# Designing a nanobody against a Thalassotalea STAS/SEC14 protein

The target is a STAS/SEC14 domain-containing protein from Thalassotalea.

Target sequence: MRESNASMHGYYQVSYENNIVIATLKGAWNENTAHAFSDDFKLEASALVANNWGHIVYLCDWEMGVPGVDKILESLVAWCIDNGLTHAAHVVGKSKITEKYAGKIVHSKDQIFTKQVFHDEQQALQWLSEFDYTLK

Starting nanobody, numbered sequentially along the chain: EVQLVESGGGLVQAGGSLGLSCSASGLAVSDASMGWYRQAPGKQREFVARISKEGVTYYADTVKGRFTISRDNAKNTVYLQMNSLKPEDTAVYYCSSRSAVLGEYWGQGTLVTVSS

Modelled complex:
């Protein structure tokens, strides 16, 4: 498990269980936090790149970030897809920021990657389990 | 259209070495995550090695220390050097490419047979 330190603007935690990378994002991020998260995410995911893997991210308390954070996270997503990520479940709350992601299914080229948004953790885990991604 | 063509398979005695090549067209090997997988008869395809766009390499535990993945961007080719071969390494070896932009492609495979 890897997490943000107390001096960072915003909070994250990233770990893996079985064949799922698990992340929690909170607060408003600057680019330093986004770079640290990207590095820590890749280190945790490196244990799973031998096979395809799934991802669940908790965004309920995430307030987004300053300009530039989006590009860093987009680069991370591309790296993940390149390295075996096939399905990502985004668990969002009712906040104005997270509601724009609700209900959206996002596919990559040739559908080698699919993202889906959930308001309920159990539905997200059930969806991942359809593709044999489980916490065990 | 992306095409991946493996070559270099054949019969080799246990303890020997063999080098596989994967020639790509329709993509630059530097723009994708490139990998080697293998499938023995009656078994599921399994991961062997991967090299990321950034040049980071990953290996299955069963081949670490014996196999090396590399790439030559000028030749647009990915290699798998296999040393200290065992009968358990007998399989059809497949080259793969995976990219968020370009999708996923597989070669037709090359047979490696390791005799005891």
């Amino acid at each position: 498990m890897r997490e943000s330190n107390a001096s960072m603007h915003g909070y994250y935690q990233v770990s893996y269980e079985n064949n799922i990378v698990i992340a929690t994002l909170k607060g408003a991020w600057n680019e330093n936090t986004a770079h640290a998260f990207s590095d820590d995410f890749k280190l945790e995911a490196s244990a799973l790149v031998a096979n395809n893997w799934g991802h669940i991210v908790y965004l309920c308390d995430w307030e987004m970030g300053v300009p530039g954070v989006d590009k860093i996270l987009e680069s991370l997503v591309a790296w993940c897809i390149d390295n075996g990520l096939t399905h990502a479940a985004h668990v969002v709350g009712k906040s104005k920021i997270t509601e724009k992601y609700a209900g959206k299914i996002v596919h990559s080229k040739d559908q080698i990657f699919t993202k889906q948004v959930f308001h309920d953790e159990q539905q997200a885990l059930q969806w991942l389990s359809e593709f044999d991604y489980t916490l065990k | 259209e992306v095409q991946l063509v493996e070559s270099g398979g054949g019969l080799v005695q246990a303890g020997g070495s063999l080098g596989l090549s994967c020639s790509a067209s329709g993509l630059a090997v530097s723009d994708a995550s490139m990998g080697w997988y293998r499938q023995a008869p009656g078994k599921q395809r399994e991961f062997v090695a991967r090299i990321s766009k950034e040049g980071v390499t990953y290996y299955a535990d069963t081949v670490k220390g014996r196999f090396t993945i590399s790439r030559d961007n000028a030749k647009n080719t990915v290699y798998l050097q296999m040393n200290s071969l065992k009968p358990e390494d007998t399989a059809v070896y497949y080259c793969s490419s995976r990219s968020a932009v370009l999708g996923e492609y597989w070669g037709q495979g090359t047979l490696v047979t390791v005799s005891s």

All structures here are models, and every verdict on binding is a computed prediction, not a measurement.

## Mutant 1

Lys53Asn, in CDR2, is predicted to be harmful relative to the starting nanobody, our first parent. Lysine forms a salt bridge with the target's helical Asp82, whereas the shorter, neutral asparagine only grazes it. Elsewhere, binder Glu54 pairs with target Lys42 and binder Tyr58 meets target Ser46, while binder Ala100 leaves target Ala78. The gains apparently fail to cover the losses, and Lys53 stays.

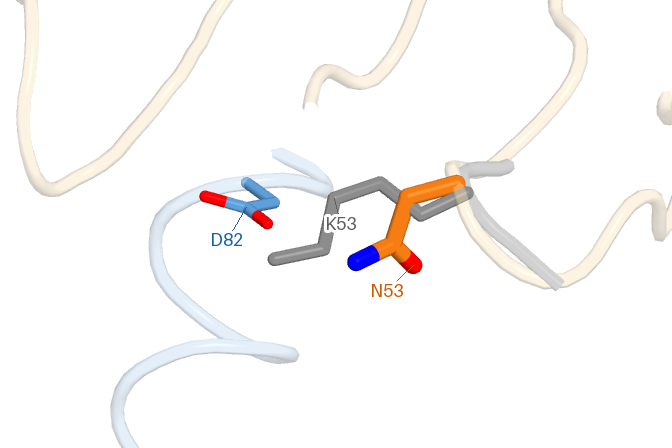
Lys53Asn beside target Asp82, with the old side chain in gray, the new one in orange and target residues in blue. Dashes in these pictures mark polar contacts in a single prediction; the description keeps to bonds found in a majority of the models.

## Mutant 2

Ala100His, in CDR3, is predicted to be helpful. Alanine rests against the target's helical Ala78 and Ile81, and its backbone hydrogen-bonds to Asp82. Histidine keeps all this and adds packing and a second hydrogen bond to Asp82. A polar ring probably suits this spot because it can both cover nonpolar surface and partner a carboxylate. This mutant becomes the parent.

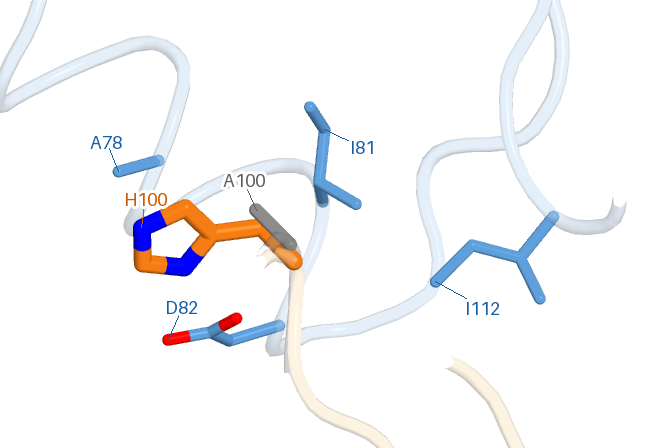
Ala100His with target Ala78, Ile81, Asp82 and Ile112.

## Mutant 3

The prediction for Arg98Lys, in CDR3, is that it is very harmful. Arginine hydrogen-bonds to the target backbone at Ile81, Leu85 and Ile112 and lies against Asp82, Gly84 and Ile112. Lysine retains only the Asp82 packing and finds a hydrogen bond to target Asn52; binder His100 also stops packing on Asp82. Charge alone seems insufficient without arginine's broad, flat array of donors. The parent is kept.

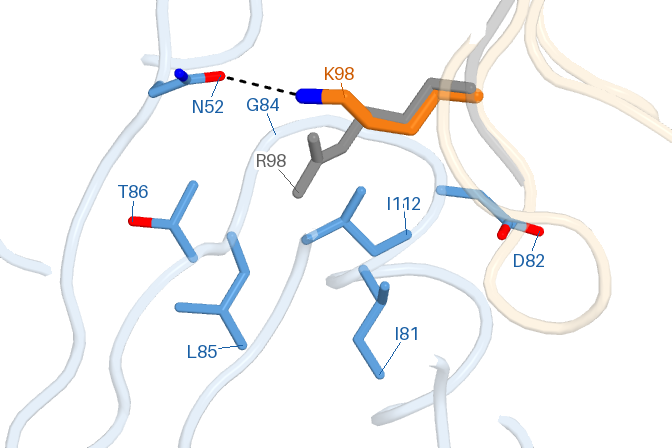
Arg98Lys among target Asn52, Ile81, Asp82, Gly84, Leu85 and Ile112.

## Mutant 4

His100Ser is predicted to be harmful. Serine preserves the backbone hydrogen bond to target Asp82 and the contact with Ile81, but gives up Ala78 and histidine's additional interactions with Asp82. Although polar, it is presumably too short to span this stretch of helix. His100 remains.

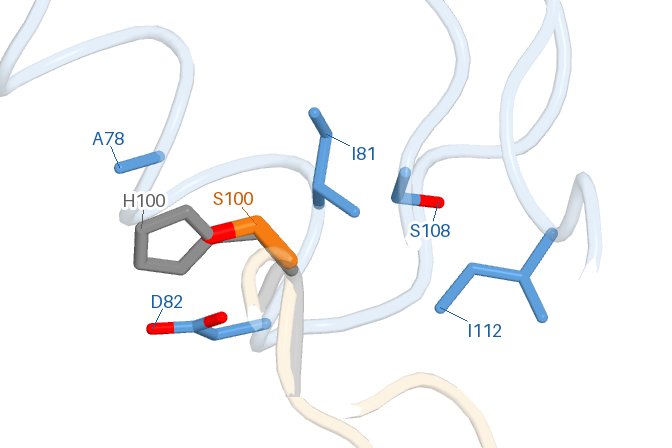
His100Ser with target Ala78, Ile81, Asp82 and Ile112.

## Mutant 5

Together, the CDR3 substitutions Arg98Lys and Leu102Pro are predicted to be very harmful. The parent's Leu102 only brushes target Lys109, while its Arg98 holds the target backbone. The mutant has no reliable modeled pose, so its contacts cannot be read. Arg98Lys is already damaging alone, and proline's share is unknown. Neither is kept.

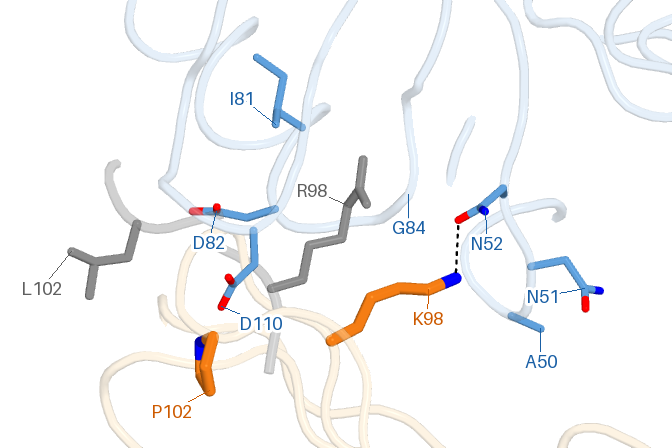
Arg98Lys and Leu102Pro, shown with target residues including Asn52, Ile81, Asp82 and Asp110.

## Mutant 6

Arg98Gln is predicted to be severely harmful, and the complex can no longer be modeled with confidence. Glutamine can donate hydrogen bonds, but it is shorter than arginine and uncharged, so it probably cannot bridge the target backbone at Ile81, Leu85 and Ile112. Arg98 stays.

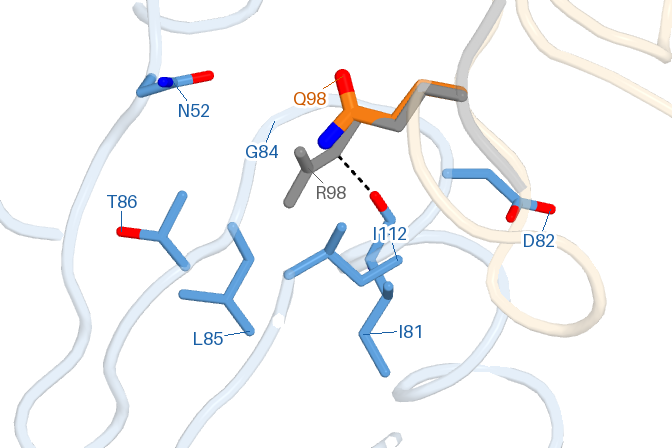
Arg98Gln near target Ile81, Asp82, Gly84, Leu85 and Ile112.

## Mutant 7

Combining Ser52Arg in CDR2 with Ser99Gly in CDR3 is predicted to be very harmful. Both serines make only glancing contacts, Ser52 with target Asn83 and Ser99 with target Asp82 and Ile112, yet the mutant lacks a dependable pose. Arginine may crowd the interface, or glycine may loosen the loop beside binder Arg98; this pair cannot tell us which. The parent stands.

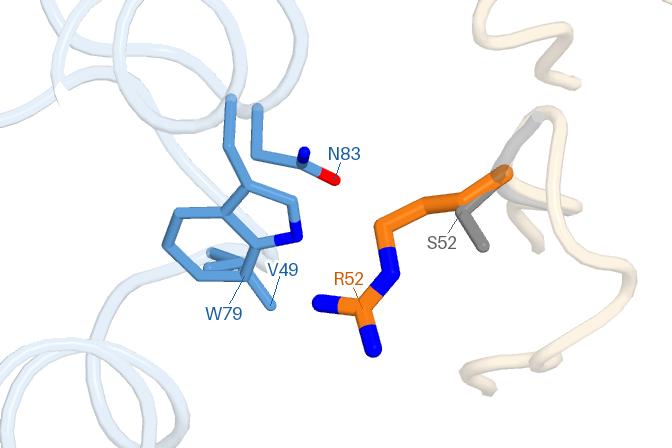
Ser52Arg near target Val49, Trp79 and Asn83, with the mutant laid onto the parent's pose.

## Mutant 8

Arg50Lys, in CDR2, is a helpful substitution according to the prediction. Both side chains hydrogen-bond to the backbone of Val49 in a target loop, a job for which one amino group can suffice. The contacts are unchanged and do not explain the gain. Lys50 is carried into the new parent.

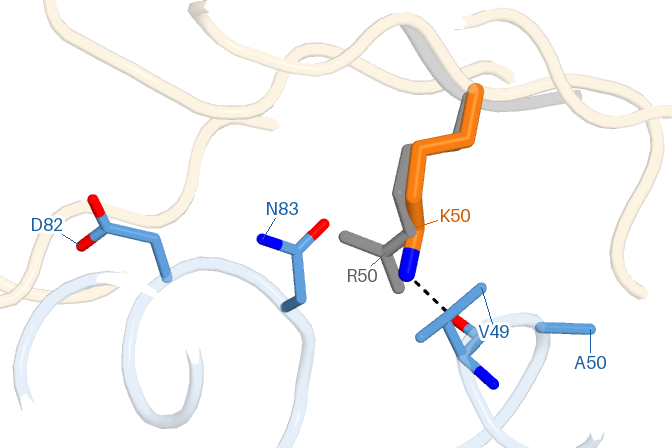
Arg50Lys with target Val49, Ala50, Asp82 and Asn83.

## Mutant 9

The CDR2 pair Ser52Ala and Tyr58Trp is predicted to be helpful. Alanine, like serine, just skims target Asn83. Tryptophan keeps tyrosine's packing on target Val49 and also reaches Trp79, plausibly because its larger ring spans both hydrophobic side chains.

Nearby, binder Ser33 gains packing on target Asp82 and a hydrogen bond to Asn83, and binder Glu54 hydrogen-bonds to target Trp79. Neither substitution can claim the credit alone, and both enter the parent.

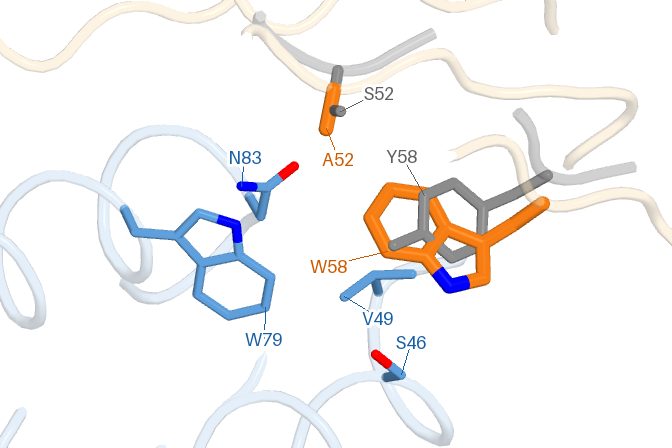
Tyr58Trp and Ser52Ala with target Ser46, Val49, Trp79 and Asn83.

## Mutant 10

Ser33Gln in CDR1, made with Lys50Asn in CDR2, is predicted to be highly harmful. In the parent, Ser33 fits against target Asp82 and Asn83, and Lys50 reaches the backbone of target Val49. No trustworthy pose emerges for the mutant. Glutamine might be too long for its site, or asparagine too short for its own. Both are discarded.

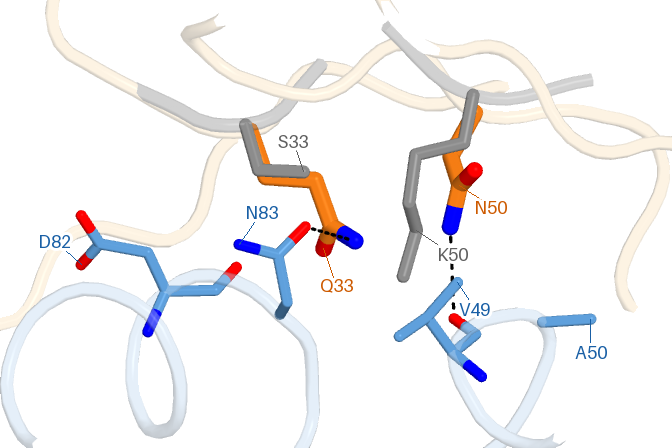
Ser33Gln and Lys50Asn with target Val49, Ala50, Asp82 and Asn83.

## Mutant 11

Ala52Val in CDR2 and Leu102Glu in CDR3 are jointly predicted to be very harmful. Glutamate makes a salt bridge with target Lys109, where leucine has no persistent contact. Valine still only grazes target Asn83, but binder Ser33 loses its hydrogen bond to that residue and binder Trp58 leaves target Trp79. The branched valine may disturb its neighbors, though its effect is not isolated. The salt bridge does not rescue the pair, and the parent is retained.

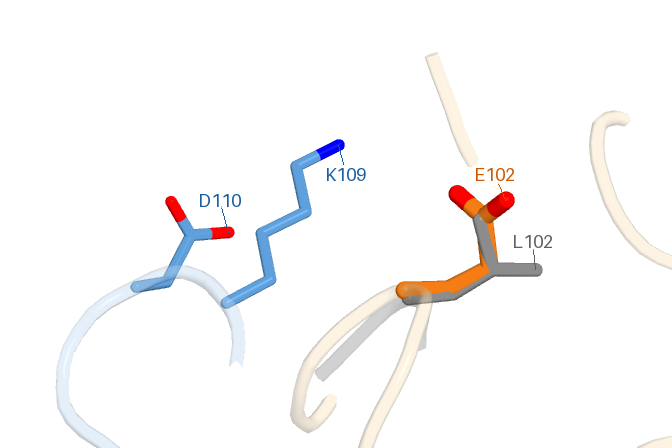
Leu102Glu with target Lys109 and Asp110.

## Mutant 12

With Trp58His in CDR2 and Val101Gln in CDR3, the predicted effect is harmful. The smaller histidine ring keeps target Val49 but misses Trp79, and binder Ser33 loses its contacts with target Asp82 and Asn83. Position 101 hardly meets target Lys109 either way. This points toward position 58 without proving it. The parent is unchanged.

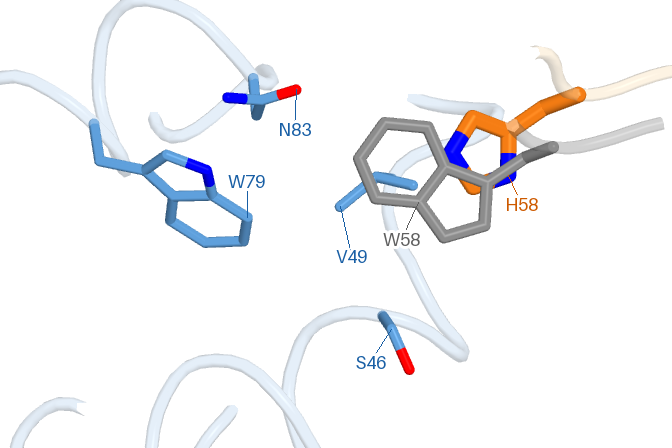
Trp58His with target Ser46, Val49, Trp79 and Asn83.

## Mutant 13

Trp58Tyr and Arg98Tyr, in CDR2 and CDR3, are predicted to be very harmful together, leaving no credible pose. They replace the ring that covers target Val49 and Trp79 and the arginine that grips the target backbone. Earlier parents dock with Tyr58, so Tyr98 is the likelier cause: one hydroxyl is a poor stand-in for several donors. Neither is adopted.

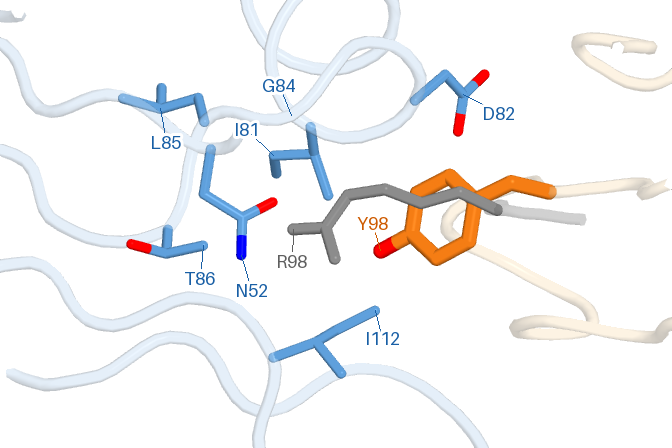
Arg98Tyr among target Ile81, Asp82, Gly84, Leu85 and Ile112.

## Mutant 14

Pairing Glu54Phe in CDR2 with Leu102His in CDR3 is predicted to be strongly harmful. Phenylalanine cannot accept glutamate's hydrogen bond from target Trp79 and finds no lasting contact. Histidine, replacing a leucine with no stable partner, merely brushes target Asp110. Binder Trp58 also loses Trp79, and binder Ser33 loses target Asp82 and Asn83, suggesting that these contacts depend on one another. We keep the parent.

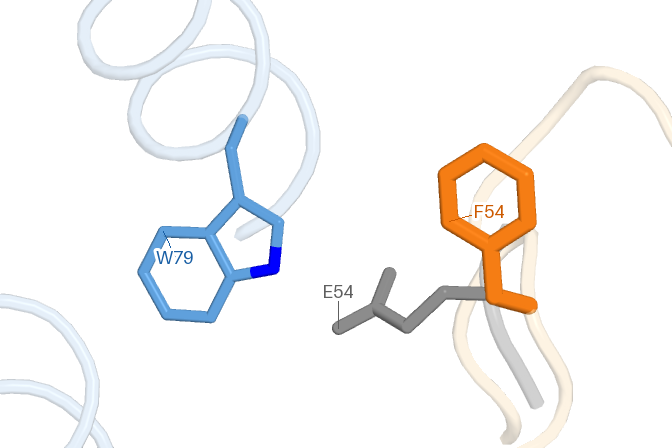
Glu54Phe beside target Trp79.

## Mutant 15

Restoring two starting residues through Trp58Tyr and His100Ala is predicted to be very harmful. Tyrosine lies on target Ser46 and Val49 but misses Trp79. Alanine keeps only target Ile81 and the backbone hydrogen bond to Asp82. Mutant 2 already favors histidine over alanine, but how the loss divides here is unknown. Trp58 and His100 stay.

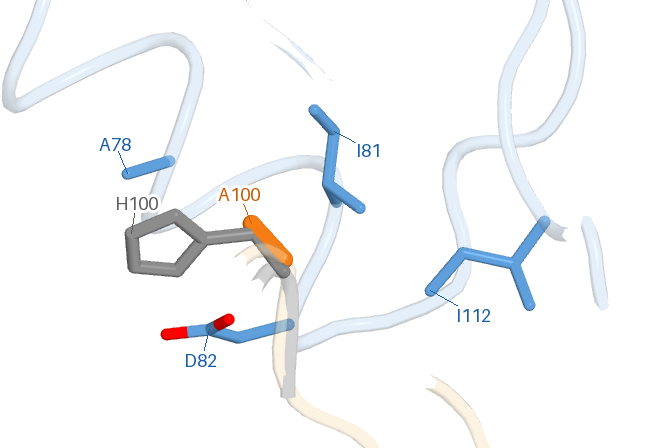
His100Ala with target Ala78, Ile81, Asp82 and Ile112.

## Mutant 16

Gly103Met, in CDR3, is predicted to be very harmful. Glycine sits at the fringe of target Lys109 and Ile112. Methionine packs against Ile112, while binder Ser33 loses its packing on target Asp82. That exchange hardly explains so large a drop; perhaps the loop needs glycine's flexibility or small size. Gly103 is retained.

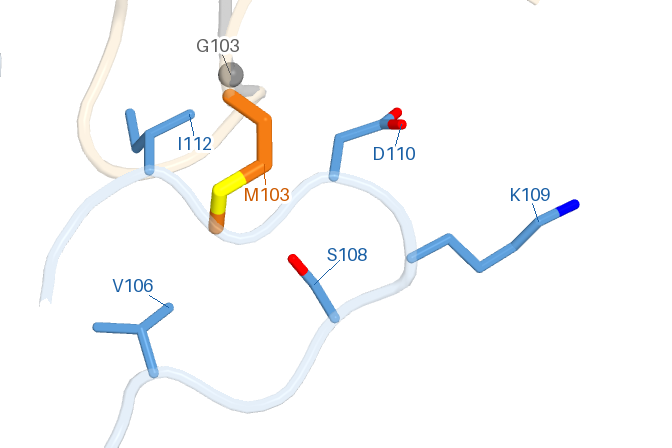
Gly103Met near target Val106, Ser108, Lys109, Asp110 and Ile112.

## What this target wants from a binder

The best design is Mutant 9, carrying Arg50Lys, Ser52Ala, Tyr58Trp and Ala100His. It is predicted to bind far better than the starting nanobody, with a confidently modeled interface.

Final sequence: EVQLVESGGGLVQAGGSLGLSCSASGLAVSDASMGWYRQAPGKQREFVAKIAKEGVTWYADTVKGRFTISRDNAKNTVYLQMNSLKPEDTAVYYCSSRSHVLGEYWGQGTLVTVSS

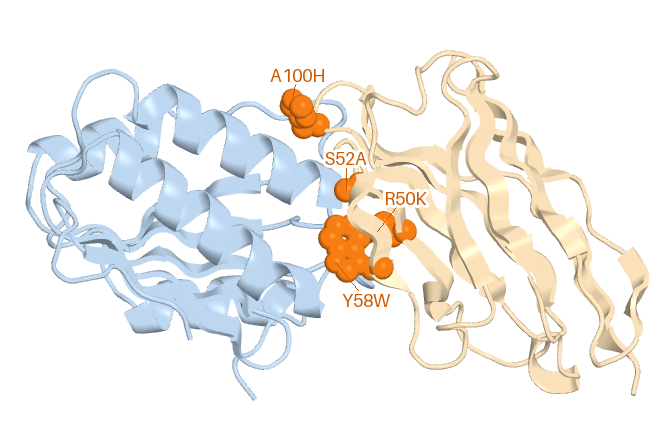
The final complex, with the target in pale blue, the binder in pale orange and side chains that differ from the start as orange spheres.

In CDR3, the predictions favor arginine at 98, donating hydrogen bonds to the target backbone at Ile81, Leu85 and Ile112. At 100 they favor histidine, which covers target Ala78 and Ile81 and hydrogen-bonds to Asp82.

In CDR2, they favor lysine at 50 for the backbone of target Val49, and lysine over asparagine at 53, which pairs with target Asp82 in the starting model. With less certainty, since the evidence comes from paired substitutions, they favor a small residue at 52, an acceptor for target Trp79 at 54, a large aromatic across target Val49 and Trp79 at 58, and serine at 33 in CDR1 against target Asp82 and Asn83. Framework residues Tyr37 and Phe47, neither varied here, hydrogen-bond to the backbone of target Ala50 and pack against that residue, respectively.

The predictions argue against replacing Arg98, even with lysine, shrinking His100, or putting a long side chain at 103. New contacts with target Lys109 or Ile112 bring no predicted benefit in mutants that also give up contacts around Trp79, Asp82 or Asn83.